# Shaping a minibinder for the flagellar protein FliJ

Our target is the bacterial flagellar protein FliJ.

Here is its sequence: MTKKGFQLDQVLNFRKEMEKMRKIDFAAAKYELDGANEQLARAESAMRRLSEELREKQIDGISANDLQLYANFSRKKREQIIDQRQEVVALERKVVEKRETLLTAAKDKKVLEAFKERKVQAMKRDAAERELHFLDEISIQKKGHGKR

And here is our starting binder: SDEESDEGLTFAERIARLMRRDSEAAAAKVERFAISQRLKPLAKRIAEGGGEEPIEEAWRLLQ

Computed backbone of the complex, before any changes:
């Protein structure tokens, strides 16, 4: 094992592990975002349904108790939706950041993989060329001795 | 939440159902945070060359 080949494999292995770590970081951020999006979508859907039902009840007449219940819940829910939208924006930013670090780690790994592949092919060509020269030398010696 | 239909519910009952869903959503958010906290040491082990075990555990938590 050559000293340069061992050092290259060490760096490549490090980059492979970094890429795996970045994949998990990205997946975790996506998991949080997907949950937050689902929560927000349900809250917004609930408000739309409740507003539609209130509109129908205003046609038939709404009790004071029902109106108060709607007002209290609607105000609190709207405040929650504002907070949830801010949370989604923050999580979207986090997902973008983790995606970028993953892409960088993947690119770093692929650059080194391409470099290693070129070195391996060059070594194979040099070894094959040395073997052909050795075989030619043996063949020339054999012919010279055998002719006498 | 096994009931999706609003038929037969009063207006007050529909609001009570929505309030119950808020409590469930809060619990789900706490659970997502707990899972996120468990992923941190796994990511560290991966960066330190911990083999396939911490990767497999991380994917199980996200399933």
């Amino acid at each position: 094992m050559t000293k340069k080949g061992f050092q290259l494999d060490q760096v490549l292995n490090f980059r492979k592990e970094m890429e795996k770590m970045r994949k998990i970081d990205f997946a975790a951020a996506k998991y949080e975002l997907d949950g937050a999006n689902e929560q927000l979508a349900r809250a917004e859907s609930a408000m739309r349904r409740l507003s539609e039902e209130l509109r129908e009840k205003q046609i038939d007449g709404i009790s004071a108790n029902d109106l108060q219940l709607y007002a209290n819940f609607s105000r609190k829910k709207r405040e929650q939706i504002i907070d949830q939208r801010q949370e989604v924006v923050a999580l979207e930013r986090k997902v973008v950041e983790k995606r970028e670090t993953l892409l960088t780690a993947a690119k770093d790994k692929k650059v080194l993989e391409a470099f290693k592949e070129r070195k391996v092919q060059a070594m194979k060509r040099d070894a094959a060329e040395r073997e052909l020269h050795f075989l030619d030398e043996i063949s020339i010696q054999k012919k010279g001795h055998g002719k006498r | 939440s096994d009931e999706e239909s609003d038929e037969g519910l009063t207006f007050a009952e529909r609001i009570a159902r929505l309030m119950r869903r808020d409590s469930e959503a809060a619990a789900a958010k706490v659970e997502r945070f707990a899972i996120s906290q468990r992923l941190k040491p796994l990511a560290k082990r991966i960066a330190e060359g911990g083999g396939e075990e911490p990767i497999e555990e991380a994917w199980r938590l996200l399933q």

Every structure and binding outcome we discuss is a computed prediction, and none is measured in the laboratory.

## 1. L62->W

Introduce L62->W, on the binder's second helix, and what you get is a predicted decline in binding. The leucine rests against the target's A27 and Y31, whereas with tryptophan the binder has no reliable placement. Perhaps the double ring is too bulky for this spot. The starting design remains our running best.

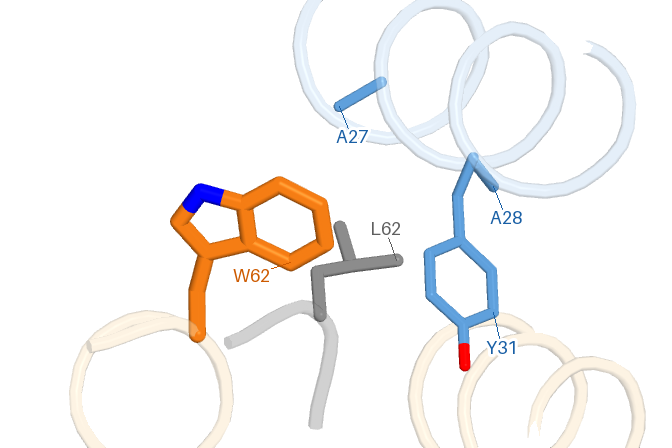
L62->W is overlaid on the earlier design's pose, with the old side chain in gray, the new one in orange and target residues A27, A28 and Y31 in blue. Dashes in these pictures mark polar contacts in a single prediction; only those that persist from model to model count as bonds in the text.

## 2. R32->Q

Carrying R32->Q, on its first helix, the binder is predicted to bind worse than the running best. Arginine lies along the target's Y31 and G35 and hydrogen-bonds to Q39. With glutamine, the bound arrangement becomes uncertain. Glutamine can form hydrogen bonds too, but it may be too short to do both jobs. We keep arginine.

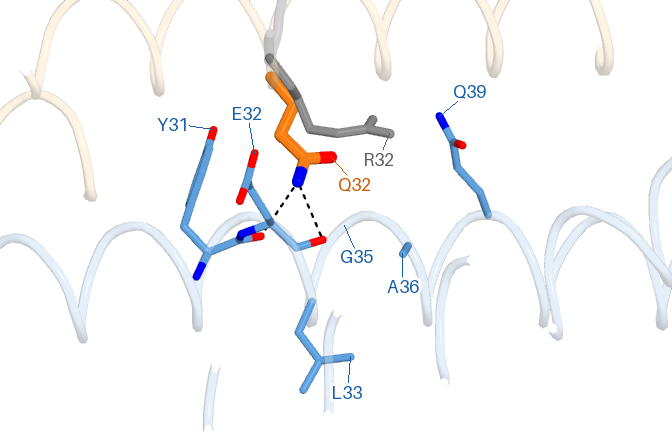
R32->Q is shown with target residues Y31, E32, G35 and Q39.

## 3. S36->V

On the matter of S36->V, predicted binding improves. This first-helix serine touches the target's E32 and hydrogen-bonds to it. Valine gives up the bond but stays in contact, and may sit more snugly against the glutamate's carbon stem. Elsewhere, the binder's A43 reaches target M21, while its I46 leaves target K20. This becomes our running best.

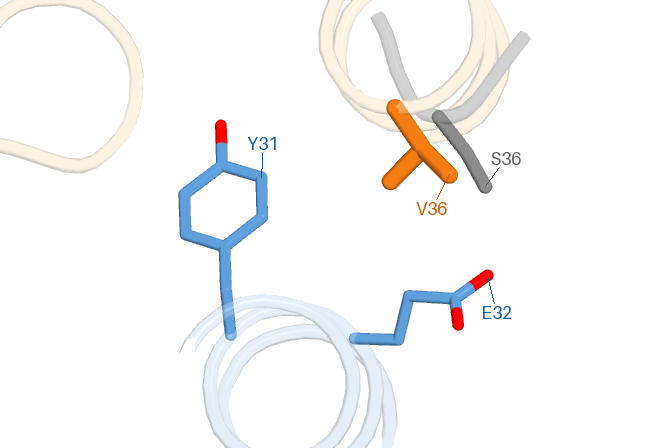
S36->V appears beside target residues Y31 and E32.

## 4. I46->K

The I46->K variant of the binder loses a great deal of predicted affinity. Late in the first helix, isoleucine makes a hydrophobic contact with the target's M21. Lysine instead brings a positive charge close to target K20, so repulsion is a likely culprit. The binder's A43 also parts from target M21, and its W59 from target I24. We discard the mutation.

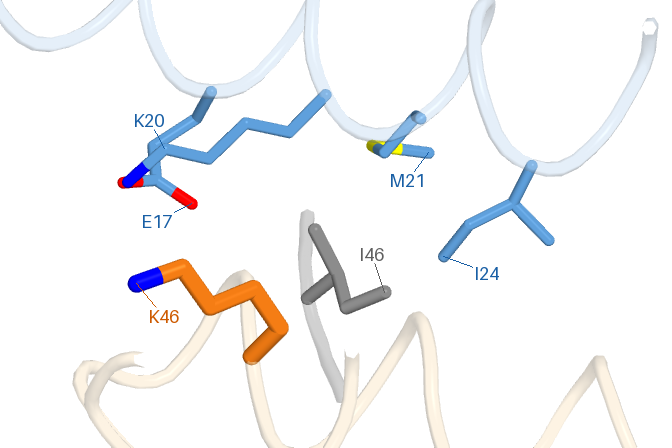
I46->K is shown among target residues E17, K20, M21 and I24.

## 5. L18->I

Let's talk about L18->I. It is predicted to help binding. In the running best, this first-helix leucine touches the target's L50 and F73, while isoleucine touches A46 and F73. Moving the side chain's branch point may give a better fit to this hydrophobic patch. Farther away, binder I46 regains target K20, and binder A43 loses target M21. We carry I18 forward alongside V36.

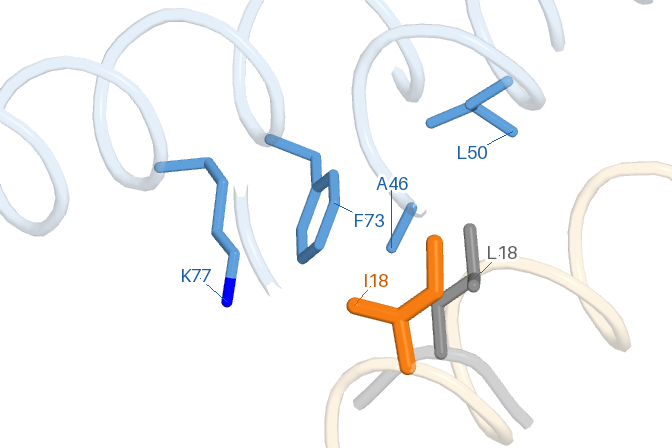
L18->I appears with target residues A46, L50, F73 and K77.

## 6. R14->Y

In the event of R14->Y, affinity for the target is expected to decrease. This first-helix arginine forms a salt bridge with the target's E53. Tyrosine spreads over R49, L50 and E53 without that charge pairing. Binder W59 gains target K23, but binder R32 loses its hydrogen bond to target Q39, and binder I46 slips off target K20. Accommodating the ring may shift the binder unfavorably, and the running best stands.

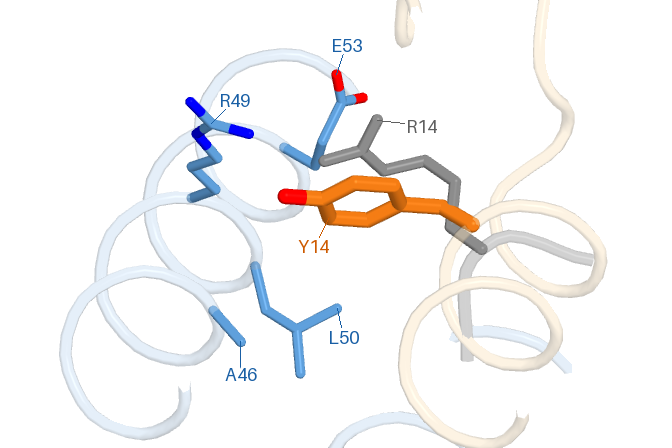
R14->Y is shown with target residues A46, R49, L50 and E53.

## 7. R32->L

Introduce R32->L and what you get is a steep decline in predicted binding, with no trustworthy bound structure. Leucine could in principle lie against the target's Y31, but its side chain cannot hydrogen-bond to Q39. Taken with the glutamine in step 2, this suggests that the site favors both arginine's length and its polar tip. Arginine stays.

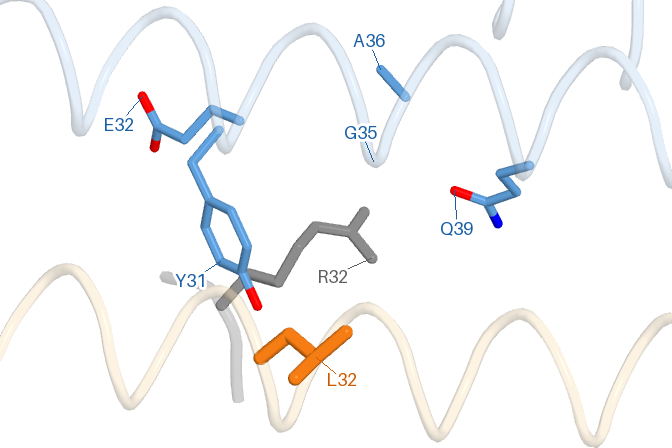
R32->L appears beside target residues Y31, E32, G35 and Q39.

## 8. F11->L

Carrying F11->L, the binder is predicted to bind much like the running best. Early in the first helix, phenylalanine nestles among the target's L50, E53, L54, K57, D66 and Y70. Leucine retains only L50, D66 and Y70, and binder A47 loses target M21. A smaller hydrophobic side chain apparently suffices, but with no clear gain we keep phenylalanine.

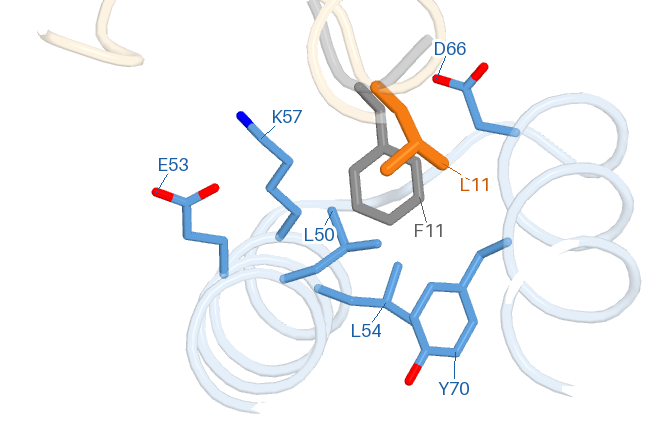
F11->L is shown among target residues L50, E53, L54, K57, D66 and Y70.

## 9. L62->F

On the matter of L62->F, predicted binding suffers badly. Phenylalanine keeps leucine's contacts with the target's A27 and Y31, and even adds A28. But look at the neighbors: binder R32 loses its hydrogen bond to target Q39, and binder W59 comes off target I24. The larger side chain seems to make room for itself at their expense. We stay with leucine.

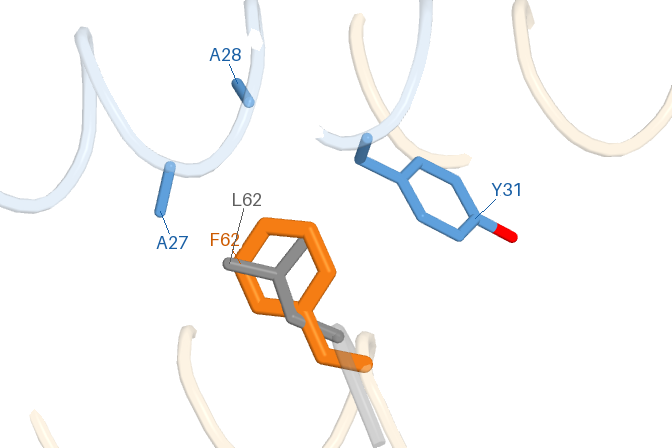
L62->F appears with target residues A27, A28 and Y31.

## 10. I35->L

The I35->L variant loses much of its predicted affinity. From the first helix, either side chain touches the target's Y31, so that contact alone explains little. Elsewhere, though, the binder's R32, I46 and W59 lose their links to target Q39, K20 and I24, respectively. Isoleucine's shape may help set how the whole binder sits, and we retain it.

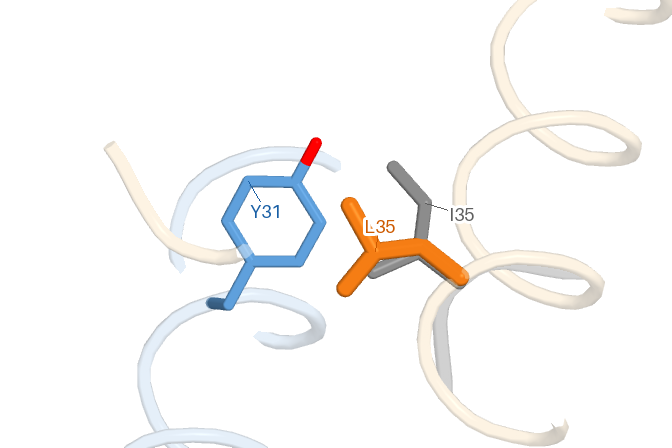
I35->L is shown next to target residue Y31.

## 11. R14->E

Let's talk about R14->E. It leaves predicted binding about where it is. Glutamate touches the target's L50 and replaces the salt bridge to E53 with a nearby like charge, so you might anticipate a penalty. The contacts don't explain its absence. The result does suggest that the bridge is dispensable, and that tyrosine's trouble in step 6 lies elsewhere. The running best keeps arginine.

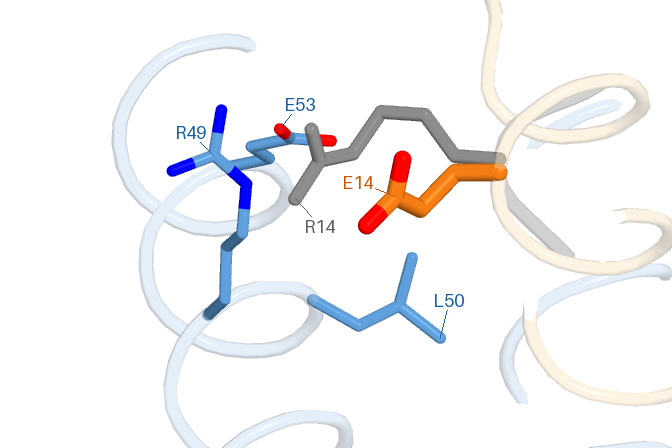
R14->E appears beside target residues R49, L50 and E53.

## 12. F11->D

In the event of F11->D, affinity is expected to fall sharply, and the binder can no longer be placed with confidence. Aspartate brings a short, negative side chain to a site lined by the target's hydrophobic L50, L54 and Y70 and acidic E53 and D66. Since leucine is tolerated, lost hydrophobic packing and charge repulsion are plausible causes. We leave this mutation behind.

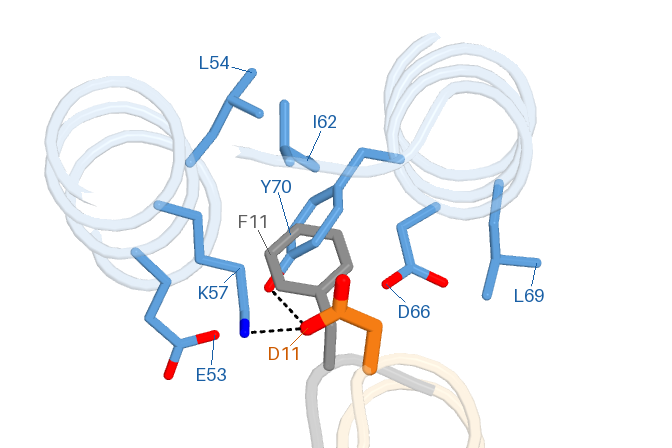
F11->D is shown among target residues E53, L54, K57, D66 and Y70.

## 13. L62->Y

Introduce L62->Y and what you get is a large drop in predicted binding. Where leucine sits against the target's A27 and Y31, tyrosine yields no dependable arrangement to inspect. Tryptophan, phenylalanine and tyrosine all fare worse here, which suggests too little room for an aromatic ring. Leucine stays again.

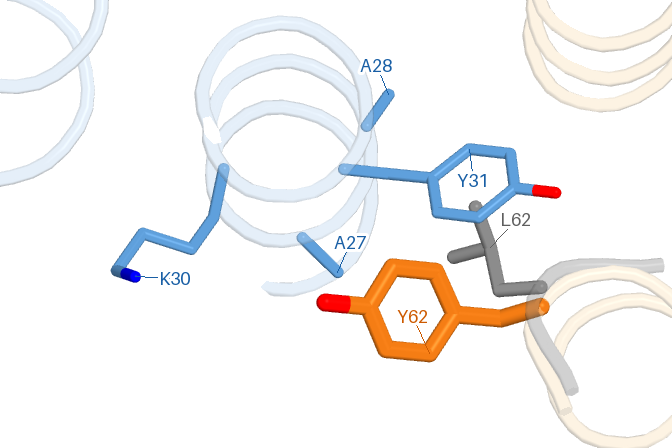
L62->Y appears with target residues A27, A28, K30 and Y31.

## 14. I15->L

Carrying I15->L, the binder is predicted to bind worse than the running best. This first-helix isoleucine meets the target's L50, L69 and F73. Leucine keeps those and adds E53 and Y70, so the contacts don't account for the decline. Notice that touching more of the target need not mean fitting it better. We keep isoleucine.

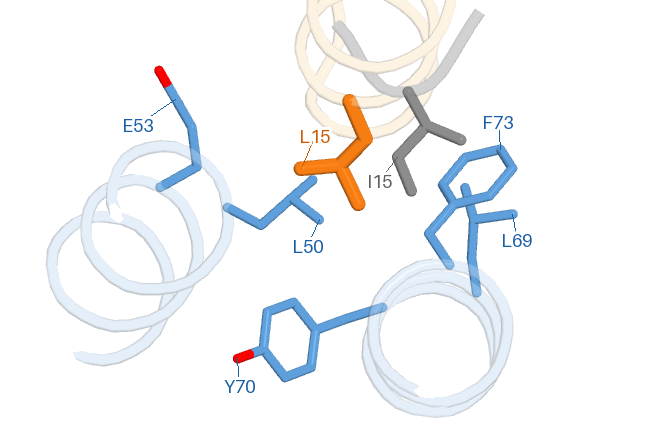
I15->L is shown among target residues L50, E53, L69, Y70 and F73.

## 15. A25->P

On the matter of A25->P, predicted binding suffers severely. Alanine touches the target's Q39 from the middle of the binder's long first helix, and with proline no convincing complex emerges. Proline lacks the backbone hydrogen that helical bonding requires, so it probably distorts the helix that carries much of the interface. Alanine remains.

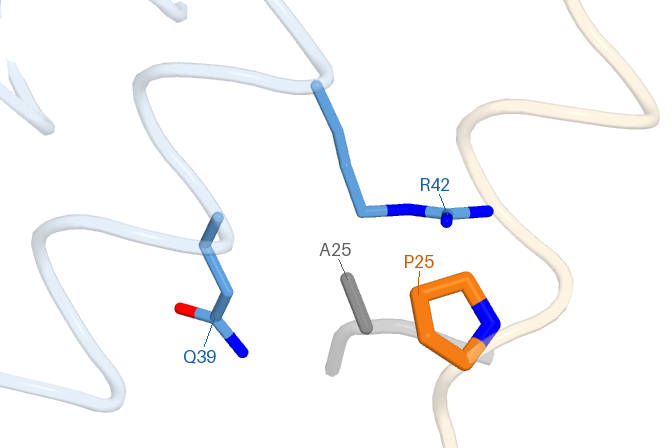
A25->P appears beside target residues Q39 and R42.

## 16. I46->A

The I46->A variant gains predicted affinity. Isoleucine touches the target's K20 and M21, and alanine keeps only K20. Around it, the binder's L39 and A43 now reach target I24 as its W59 lets go, and the backbone of binder loop residue G51 hydrogen-bonds to target K20. Unlike lysine, a small neutral side chain may let this region settle closer. We adopt the mutation.

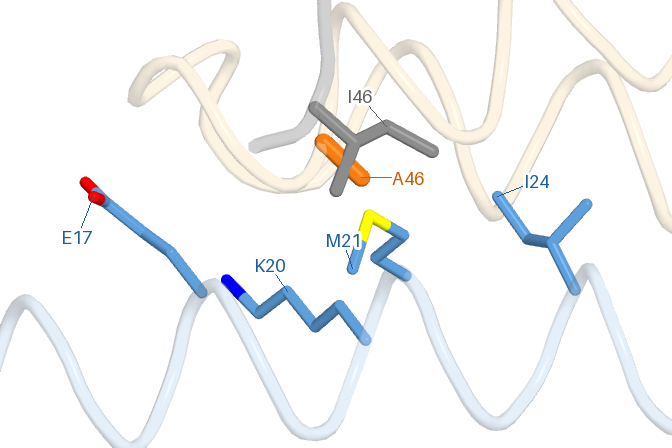
I46->A is shown among target residues E17, K20, M21 and I24.

## What FliJ asks of a binder

Our overall best carries L18->I/S36->V/I46->A. It is predicted to bind far better than the starting design, and its interface is modelled with confidence.

Here is its sequence: SDEESDEGLTFAERIARIMRRDSEAAAAKVERFAIVQRLKPLAKRAAEGGGEEPIEEAWRLLQ

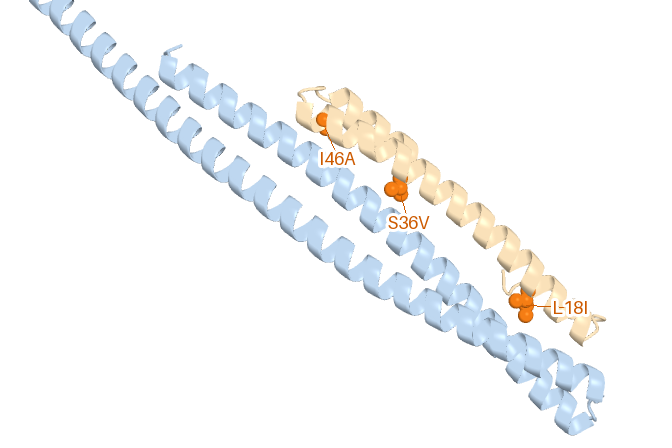
The whole final complex has the target in pale blue and the binder in pale orange, with the side chains from L18->I/S36->V/I46->A as orange spheres.

So what should you take away? The predictions favor a continuous first helix that presents well-fitted hydrophobic side chains. Against the target patch around L50, Y70 and F73, they favor phenylalanine or leucine at binder position 11 and isoleucine at 15 and 18. Nearby position 14 accepts arginine or glutamate.

Around the target's Y31, the preferences look strict: arginine at binder position 32, reaching to target Q39, isoleucine at 35 and leucine at 62. Valine is favored over serine at 36. Near the target's K20 and I24, the predictions favor a small alanine at binder position 46, which seems to let its neighbors engage.

They argue against aspartate at binder position 11, tyrosine at 14, proline at 25, shorter replacements at 32, lysine at 46 and aromatic rings at 62. Even exchanging isoleucine for leucine at 15 or 35 costs predicted affinity, so pay attention to a side chain's shape as well as its chemistry.